The target is a DUF3060 domain-containing protein from Devosiaceae.

Target sequence: MRYLLPLAVLLALPMAAHAQTADAPAEDEVVIEGIGLSQNIPCEGRDIGIYGSGNKIDLTGTCGNVVVHGDSHQVSIEKAKALTLSGADHTVSSANIADLSVQTTGHVVTATLDGNGAPAKVQVNGAEQTLNLTLASETSIDIAGTDQVVNWSLADGVAEPKIEIGGIDNAVNRIP

Starting minibinder sequence: HNDDRDSDDAIIKLIKAIAAIFEEMAAILDGGPSRRSRREMYYLIQELTELVAQLIAKIRDRD

Here is the predicted structure of the unmutated complex.
Amino acid sequence: MRYLLPLAVLLALPMAAHAQTADAPAEDEVVIEGIGLSQNIPCEGRDIGIYGSGNKIDLTGTCGNVVVHGDSHQVSIEKAKALTLSGADHTVSSANIADLSVQTTGHVVTATLDGNGAPAKVQVNGAEQTLNLTLASETSIDIAGTDQVVNWSLADGVAEPKIEIGGIDNAVNRIP
Amino acid sequence: HNDDRDSDDAIIKLIKAIAAIFEEMAAILDGGPSRRSRREMYYLIQELTELVAQLIAKIRDRD
Repeated sequence: MRYLLPLAVLLALPMAAHAQTADAPAEDEVVIEGIGLSQNIPCEGRDIGIYGSGNKIDLTGTCGNVVVHGDSHQVSIEKAKALTLSGADHTVSSANIADLSVQTTGHVVTATLDGNGAPAKVQVNGAEQTLNLTLASETSIDIAGTDQVVNWSLADGVAEPKIEIGGIDNAVNRIP
Repeated sequence: HNDDRDSDDAIIKLIKAIAAIFEEMAAILDGGPSRRSRREMYYLIQELTELVAQLIAKIRDRD
């Protein structure tokens, strides 16, 4: 009786699953990348990424986590869970946001902070940002870096924010 | 007038922006790997590279 051992070995040599380390596809994320685009995008609870240069983006409905990179974007947001600005010289407005992070340089932000049952948070770092904030819920504000300007006002019945100011030449003003 | 001060202010501004990028990178590394975190790291590296190039140019212009 002859054994067909070589044949069995041939079937038992599966190689090497291509271990491509590709991440799973992004879950519910919208990526806008371009130069000088003008778009209106219904968020529908999704995370949003804005990249490139000089884009004008209008985000409607409720967004998840929004990030803005590159330079010179103009972004209008109806409502988001979180917003992070990085890069340079973005102009952003949000009618409702729980967590705001403003980094790098030259950003101008107009926002209403609402933690939606939890404290809202604002963090500012880098240089030469201008923030105009309306605090619609209890808010914690942490300001660092250089030449930051933060103007804030309280909505009716809202407790005064906890404000921590570090860095150099930062201005924090209550408007009226 | 104040040309040296204006150059020094620009250098300090660039250094602070670069430091903010490093803080953002650290926060991403704390959150673990994902497609989104990898994309964010990629753009932060590009933004960092641009700011470092601007910083080098500002330093050379003072000399």

Every structure and effect on binding described here comes from computation, not experiment.

## Mutant 1

The binder receives K13Y, S34W, R38K and E40L, and predicted binding declines sharply. In the starting design, K13 forms a salt bridge with target E128, R38 forms one with target D23, and E40 hydrogen-bonds to target Y51 and H69. Tyrosine lacks the charge of K13 and leucine cannot make E40's bonds, so either may contribute. The mutant cannot be placed reliably, and the starting design remains the parent, the best design so far.

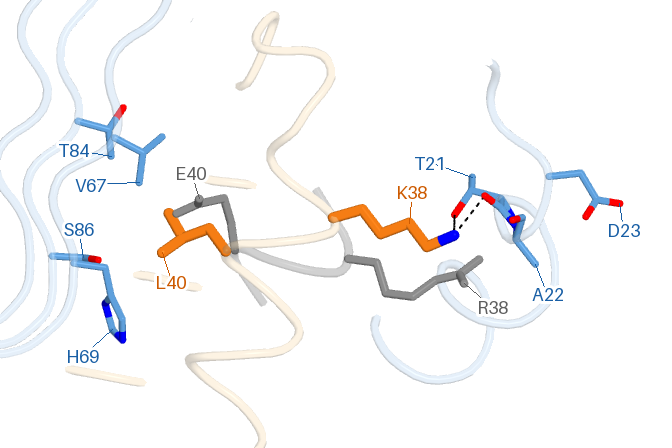
E40L and R38K near target D23, V67 and H69, with old side chains gray, new ones orange and target residues blue. Dashes in these pictures mark polar contacts in a single prediction; some don't hold up in repeat predictions, and the text doesn't count them.

## Mutant 2

With A17V, E23W, E40D and Y43S, modelled binding deteriorates greatly relative to the parent. Binder Y43, on helix 2, hydrogen-bonds to target E33 and lies against target Y51 and H69. Serine probably cannot cover that surface, and the shorter D40 may fall short of its partners. The new contacts are uncertain, and the helix 1 replacements could also be responsible.

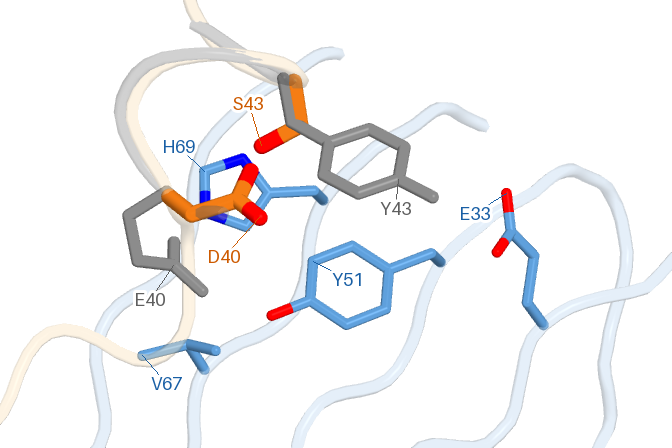
E40D and Y43S, overlaid on the parent's pose, with target E33, Y51 and H69.

## Mutant 3

The replacements are R36K and E47R, and the predicted hold on the target is much looser. The parent's R36 pairs with target E29 and D47, while its E47 hydrogen-bonds to target H69, S86 and the backbone of G70 and G87. Arginine at 47 substitutes a bulky donor for an acceptor, a plausible mismatch, though no dependable pose confirms it.

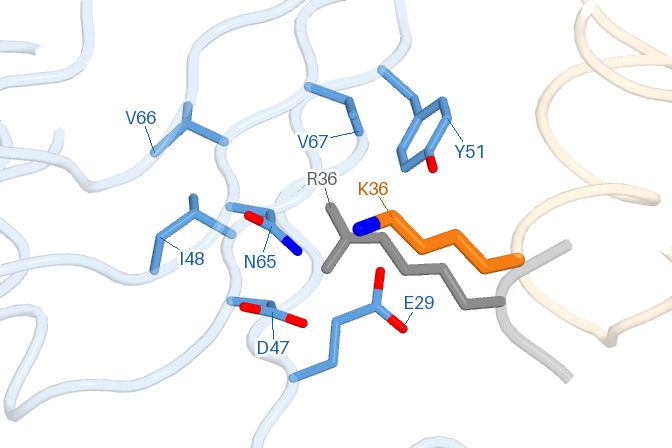
R36K beside target E29, D47 and V67.

## Mutant 4

Relative to the parent, R38E with E40A is expected to make a poorer binder. Glutamate at 38 would face a like charge in target D23, and alanine at 40 cannot hydrogen-bond to target Y51 or H69. Either could explain the drop, as the mutant's placement is unresolved.

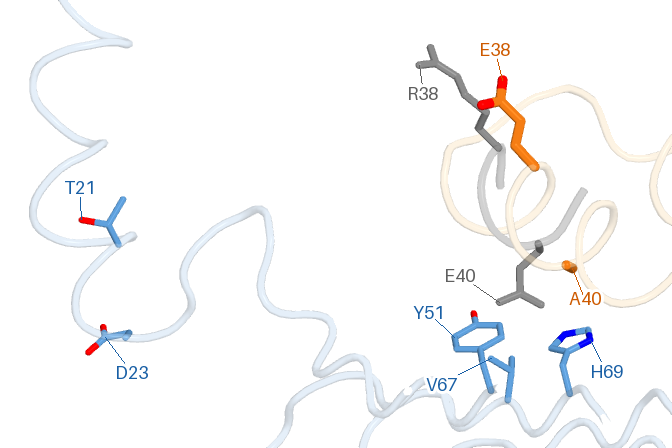
E40A and R38E with target D23, Y51 and H69.

## Mutant 5

Introducing S34Q and R38D lowers predicted binding. Binder S34, in a loop, only grazes target D23, the salt-bridge partner of binder R38. Turning that attraction into repulsion may be the cost, but the new geometry is unclear and Q34 may share the blame.

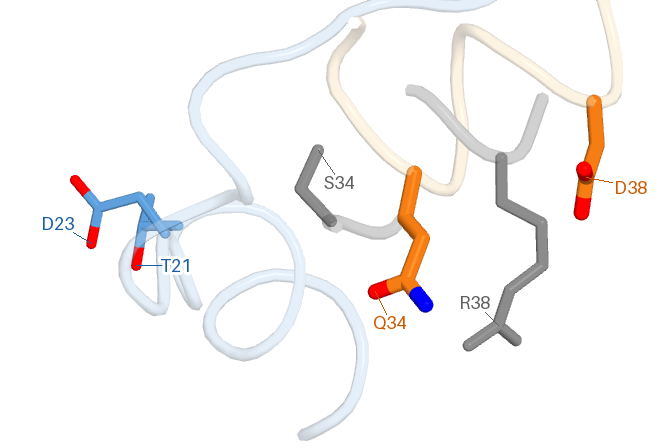
R38D and S34Q near target T21 and D23.

## Mutant 6

K16R and E47L are made together, and the result is a decline in computed binding. In the parent, K16 rests on target G126 and E47 sits among polar groups around target H69 and S86. Leucine offers these groups no hydrogen bonds, which may matter, although the new contacts cannot be established.

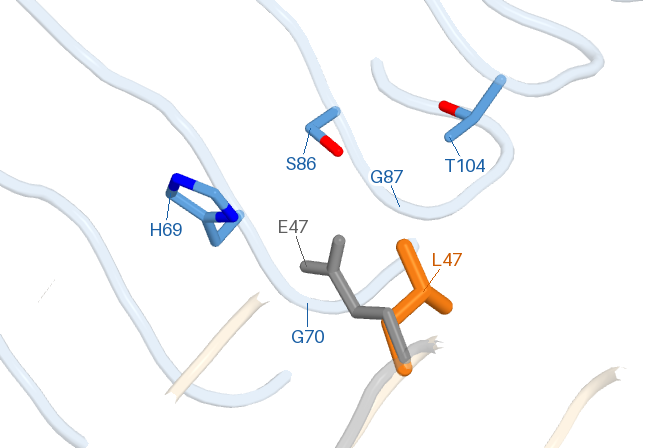
E47L, overlaid on the parent's pose, with target H69, S86 and G87.

## Mutant 7

For E24W with R38A, predicted binding deteriorates. Binder E24, on helix 1, hydrogen-bonds to target S86 and touches target Q103. Tryptophan may be too large there, while alanine at 38 cannot pair with target D23. No trustworthy pose separates these explanations.

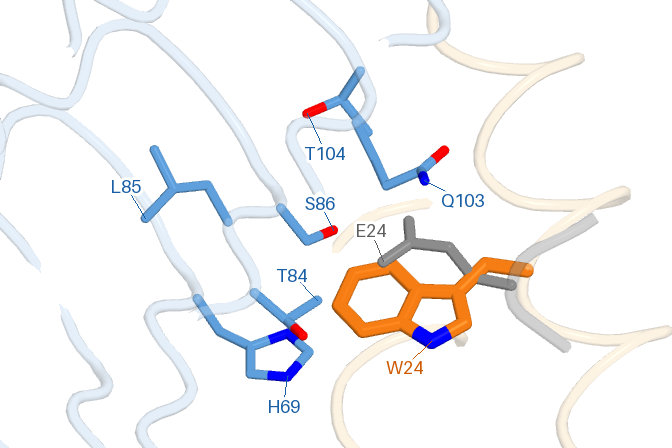
E24W near target S86, Q103 and T104.

## Mutant 8

R39G and E40P give a far looser modelled hold. Glycine removes the binder side chain that lies across target V31 and Y51, and proline removes the carboxylate bonded to target Y51 and H69. Both also tend to disrupt helices, so helix 2 itself may suffer. How the mutant would sit is unclear.

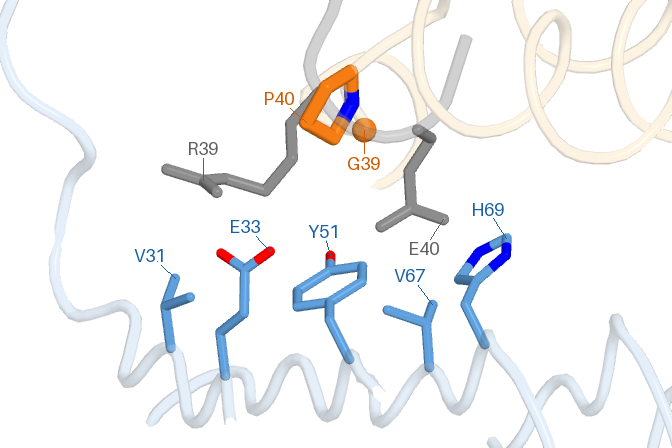
E40P and R39G, overlaid on the parent's pose, with target V31, Y51 and H69.

## Mutant 9

Compared with the parent, R38S plus E47N is predicted to be a much poorer binder. Asparagine is polar but shorter than glutamate and uncharged, so it may not sustain the bonds around target H69. Serine also gives up the charge facing target D23. Without a reliable pose, neither loss can be singled out.

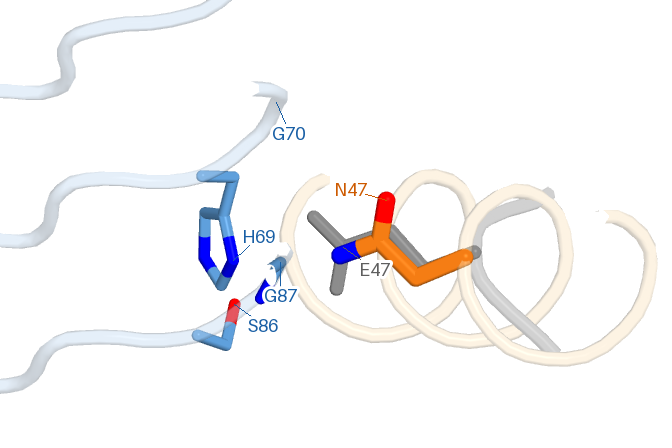
E47N with target H69, G70, S86 and G87.

## Mutant 10

Introducing E23K and E47K is expected to lower binding greatly. The parent's E23 hydrogen-bonds to target N125, and its E47 accepts bonds from the target backbone at G70 and G87. Charged lysine cannot act as an acceptor, a possible reason that no convincing complex emerges.

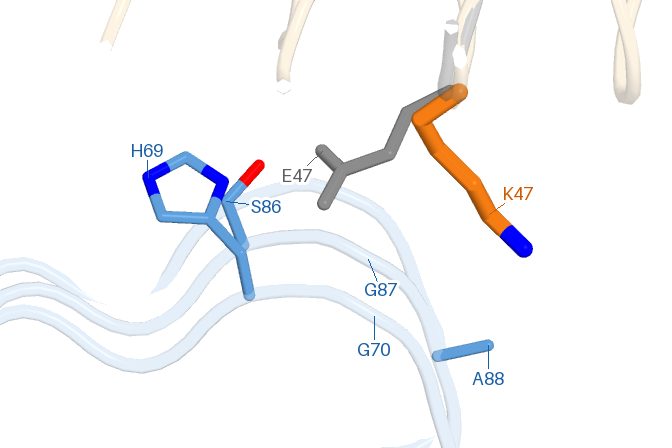
E47K, overlaid on the parent's pose, with target H69, G70 and G87.

## Mutant 11

The binder receives A10Q and K16F, and predicted binding improves greatly. Where K16 touches only target G126, F16 also covers target G145, T146 and I168. Glycines leave loop backbone exposed, and together with a nearby isoleucine that plausibly suits a flat, nonpolar ring. Binder position 10 has no lasting contact before or after, so F16 is the likelier cause, though it is not tested alone. Binder E47 loses its bond to target S86. This mutant becomes the parent.

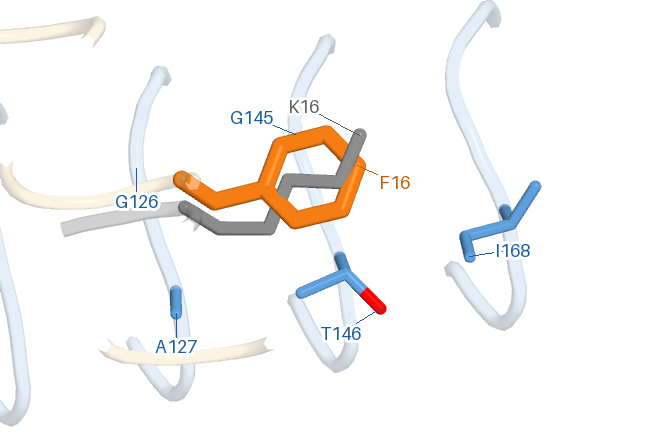
K16F with target G126, G145, T146 and I168.

## Mutant 12

With R38M and E40A, computed binding falls far below that of the new parent. Binder R38 no longer has a steady partner in this parent, whereas E40 still bonds to target Y51 and H69. Suspicion therefore falls on E40A, though the mutant's own contacts are undetermined.

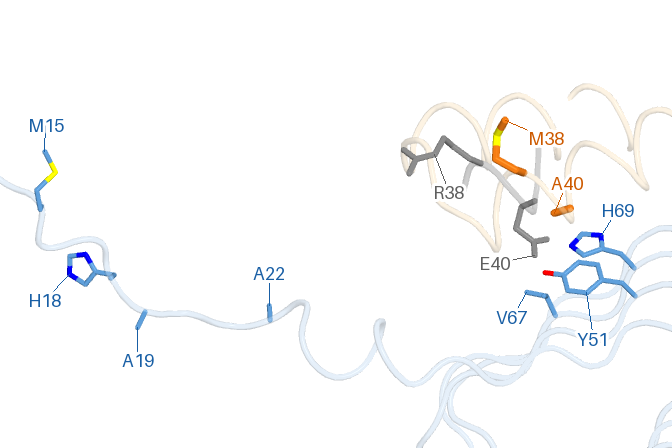
E40A and R38M with target A22, Y51 and H69.

## Mutant 13

The replacements are D9S, A17T, A20Q and E23N, all on helix 1, and the predicted hold is much weaker. Binder A17 fits against target T104 and T105, and binder A20 against target N125. Larger side chains may crowd this close approach, and N23 may miss the bond to target N125. The pose is too uncertain to tell.

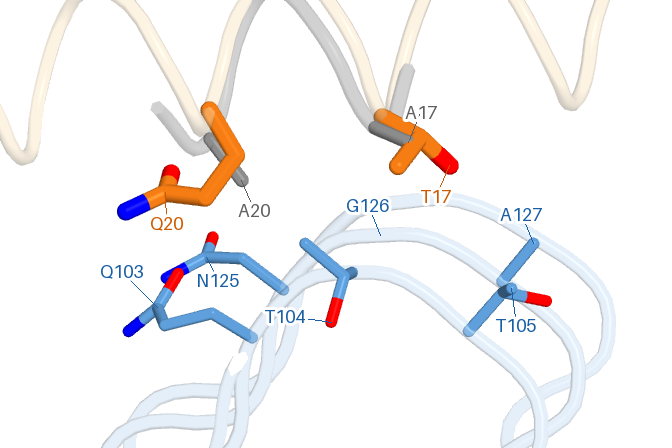
A20Q and A17T near target T104, T105 and N125.

## Mutant 14

Relative to the parent, R36K, R39L, E40D and E47Q make a far poorer binder in the prediction. The parent's R36 and R39 both form salt bridges with target E29, while its E40 and E47 bond to target H69. Changing so much of helix 2's polar face may disturb that network, and no settled binding mode appears.

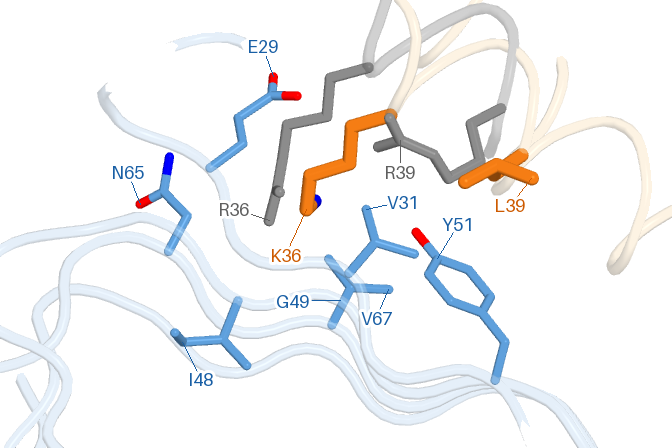
R36K and R39L with target E29, Y51 and V67.

## Mutant 15

Introducing E23F and L29F leaves predicted binding about the same. Binder position 23 trades its hydrogen bond to target N125 for contact with target Q123, and position 29 has no steady contact either way. Binder E47 regains its bond to target S86. Gains and losses seem to cancel, and the parent is kept.

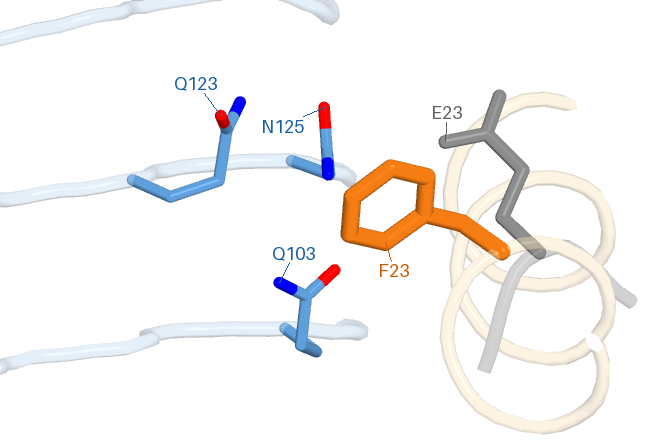
E23F beside target Q103, Q123 and N125.

## Mutant 16

R36A and R38M are made, and modelled binding declines. Binder R36 pairs with target E29, lies against target D47 and V67, and bonds to the target backbone at I48 and N65. A36 merely brushes target E29, the binder shifts, and its A17 leaves target T105. Since position 38 lacks a stable partner in both designs, shortening residue 36 is the likelier cause.

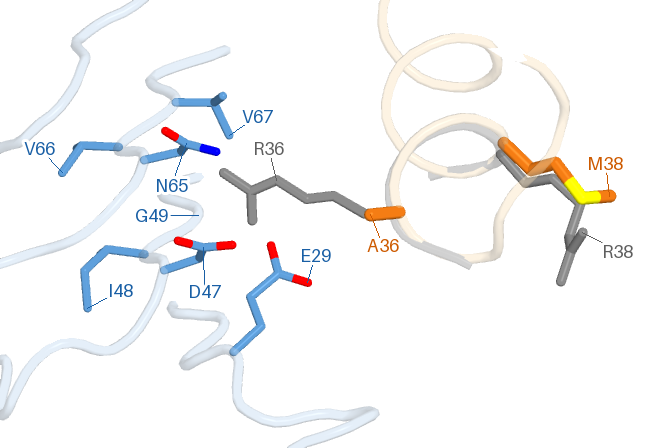
R36A and R38M with target E29, D47 and V67.

## Mutant 17

For F16T with R38W, predicted binding deteriorates sharply. Binder T16 still meets target G126 and G145 but no longer reaches T146 or I168, and binder W38 finds no lasting contact. The binder moves, again separating its A17 from target T105. This supports the inference that the ring at 16 is an anchor.

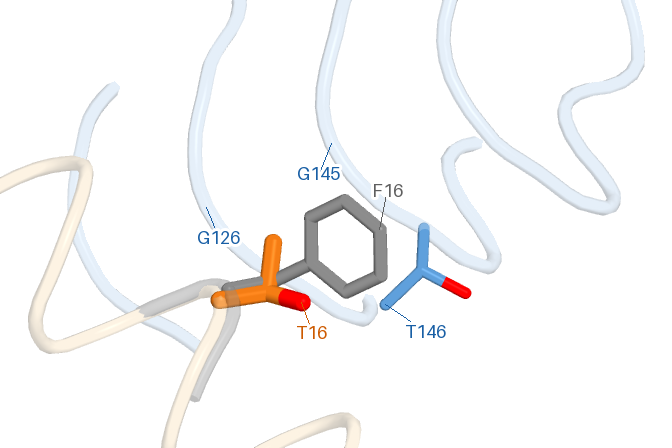
F16T with target G126, G145 and T146, the parent overlaid on the new pose.

## Mutant 18

A20S and R36K give a tighter predicted hold. Binder S20 keeps alanine's contact with target N125 and adds hydrogen bonds to target Q103 and the T104 backbone. Binder K36 exchanges arginine's broad contacts for a salt bridge with target D47. The small hydroxyl probably supplies the gain by bonding without crowding, though the replacements are not tested separately. Both pass into the new parent.

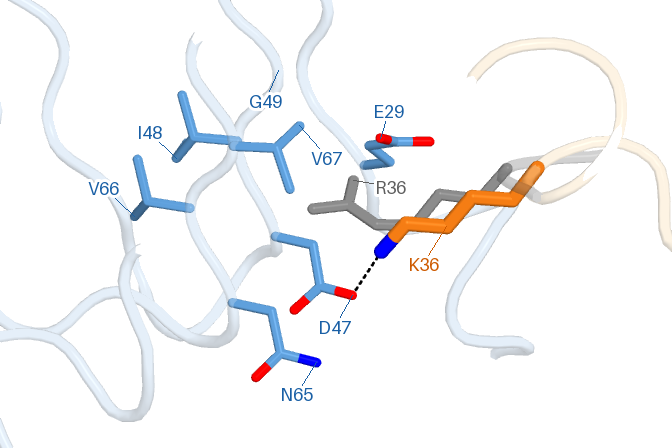
R36K near target E29, D47 and N65.

## Mutant 19

Relative to that parent, K13I, I21N, Y42K and E47T are predicted to make a better binder. Binder I13 stays against target A127, E128 and D147, without lysine's salt bridges. Binder K42 gains a salt bridge with target E33, where tyrosine had no steady contact, and binder K36 switches from target D47 to E29.

Meanwhile, binder N21 only skims target T104, and binder T47 touches target G87 but loses glutamate's hydrogen bonds. The new charge pair may help, but with so many losses the contacts do not fully explain the improvement. All four replacements are kept.

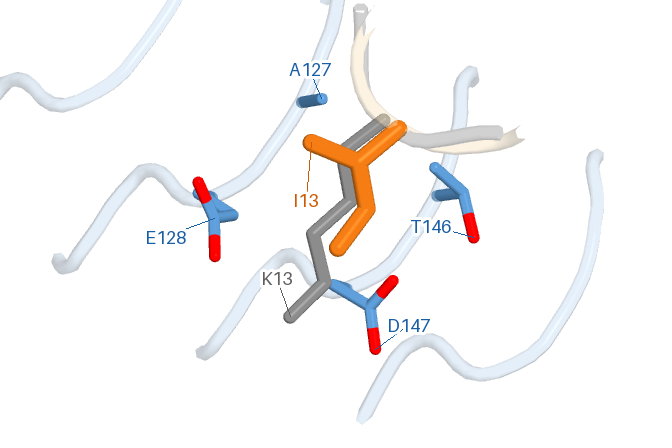
K13I with target A127, E128 and D147.

## The resulting design

Mutant 19 is the best design overall, with a confidently modelled interface and far better predicted binding than the start. It carries A10Q, K13I, K16F, A20S, I21N, R36K, Y42K and E47T.

Final sequence: HNDDRDSDDQIIILIFAIASNFEEMAAILDGGPSRKSRREMKYLIQTLTELVAQLIAKIRDRD

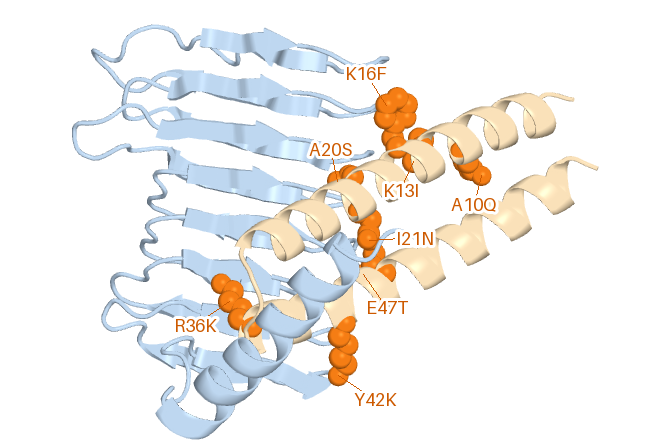
The final complex, with the target pale blue, the binder pale orange and side chains that differ from the start as orange spheres.

## What the target wants

Replacements always come in groups here, so preferences at single positions are inferences. On binder helix 1, the predictions favor an aromatic ring at 16 against target G145, T146 and I168, a small residue at 17, and a small hydroxyl at 20 for target Q103 and T104. Glutamate at 24 supplies hydrogen bonds to target S86 and T104. Position 13 accepts isoleucine, and 23 tolerates phenylalanine.

On helix 2, they favor keeping binder E40 and Y43 against target Y51 and H69, with positive side chains at 36, 39 and 42 facing target E29 and E33. Lysine can serve at 36. Most mutants altered at 47 fare badly, yet the best has threonine there, so glutamate is not essential.

The predictions argue against shrinking binder residue 16, enlarging 17 and 20 together, cutting 36 to alanine, replacing E40 even with aspartate, or putting glycine and proline into helix 2.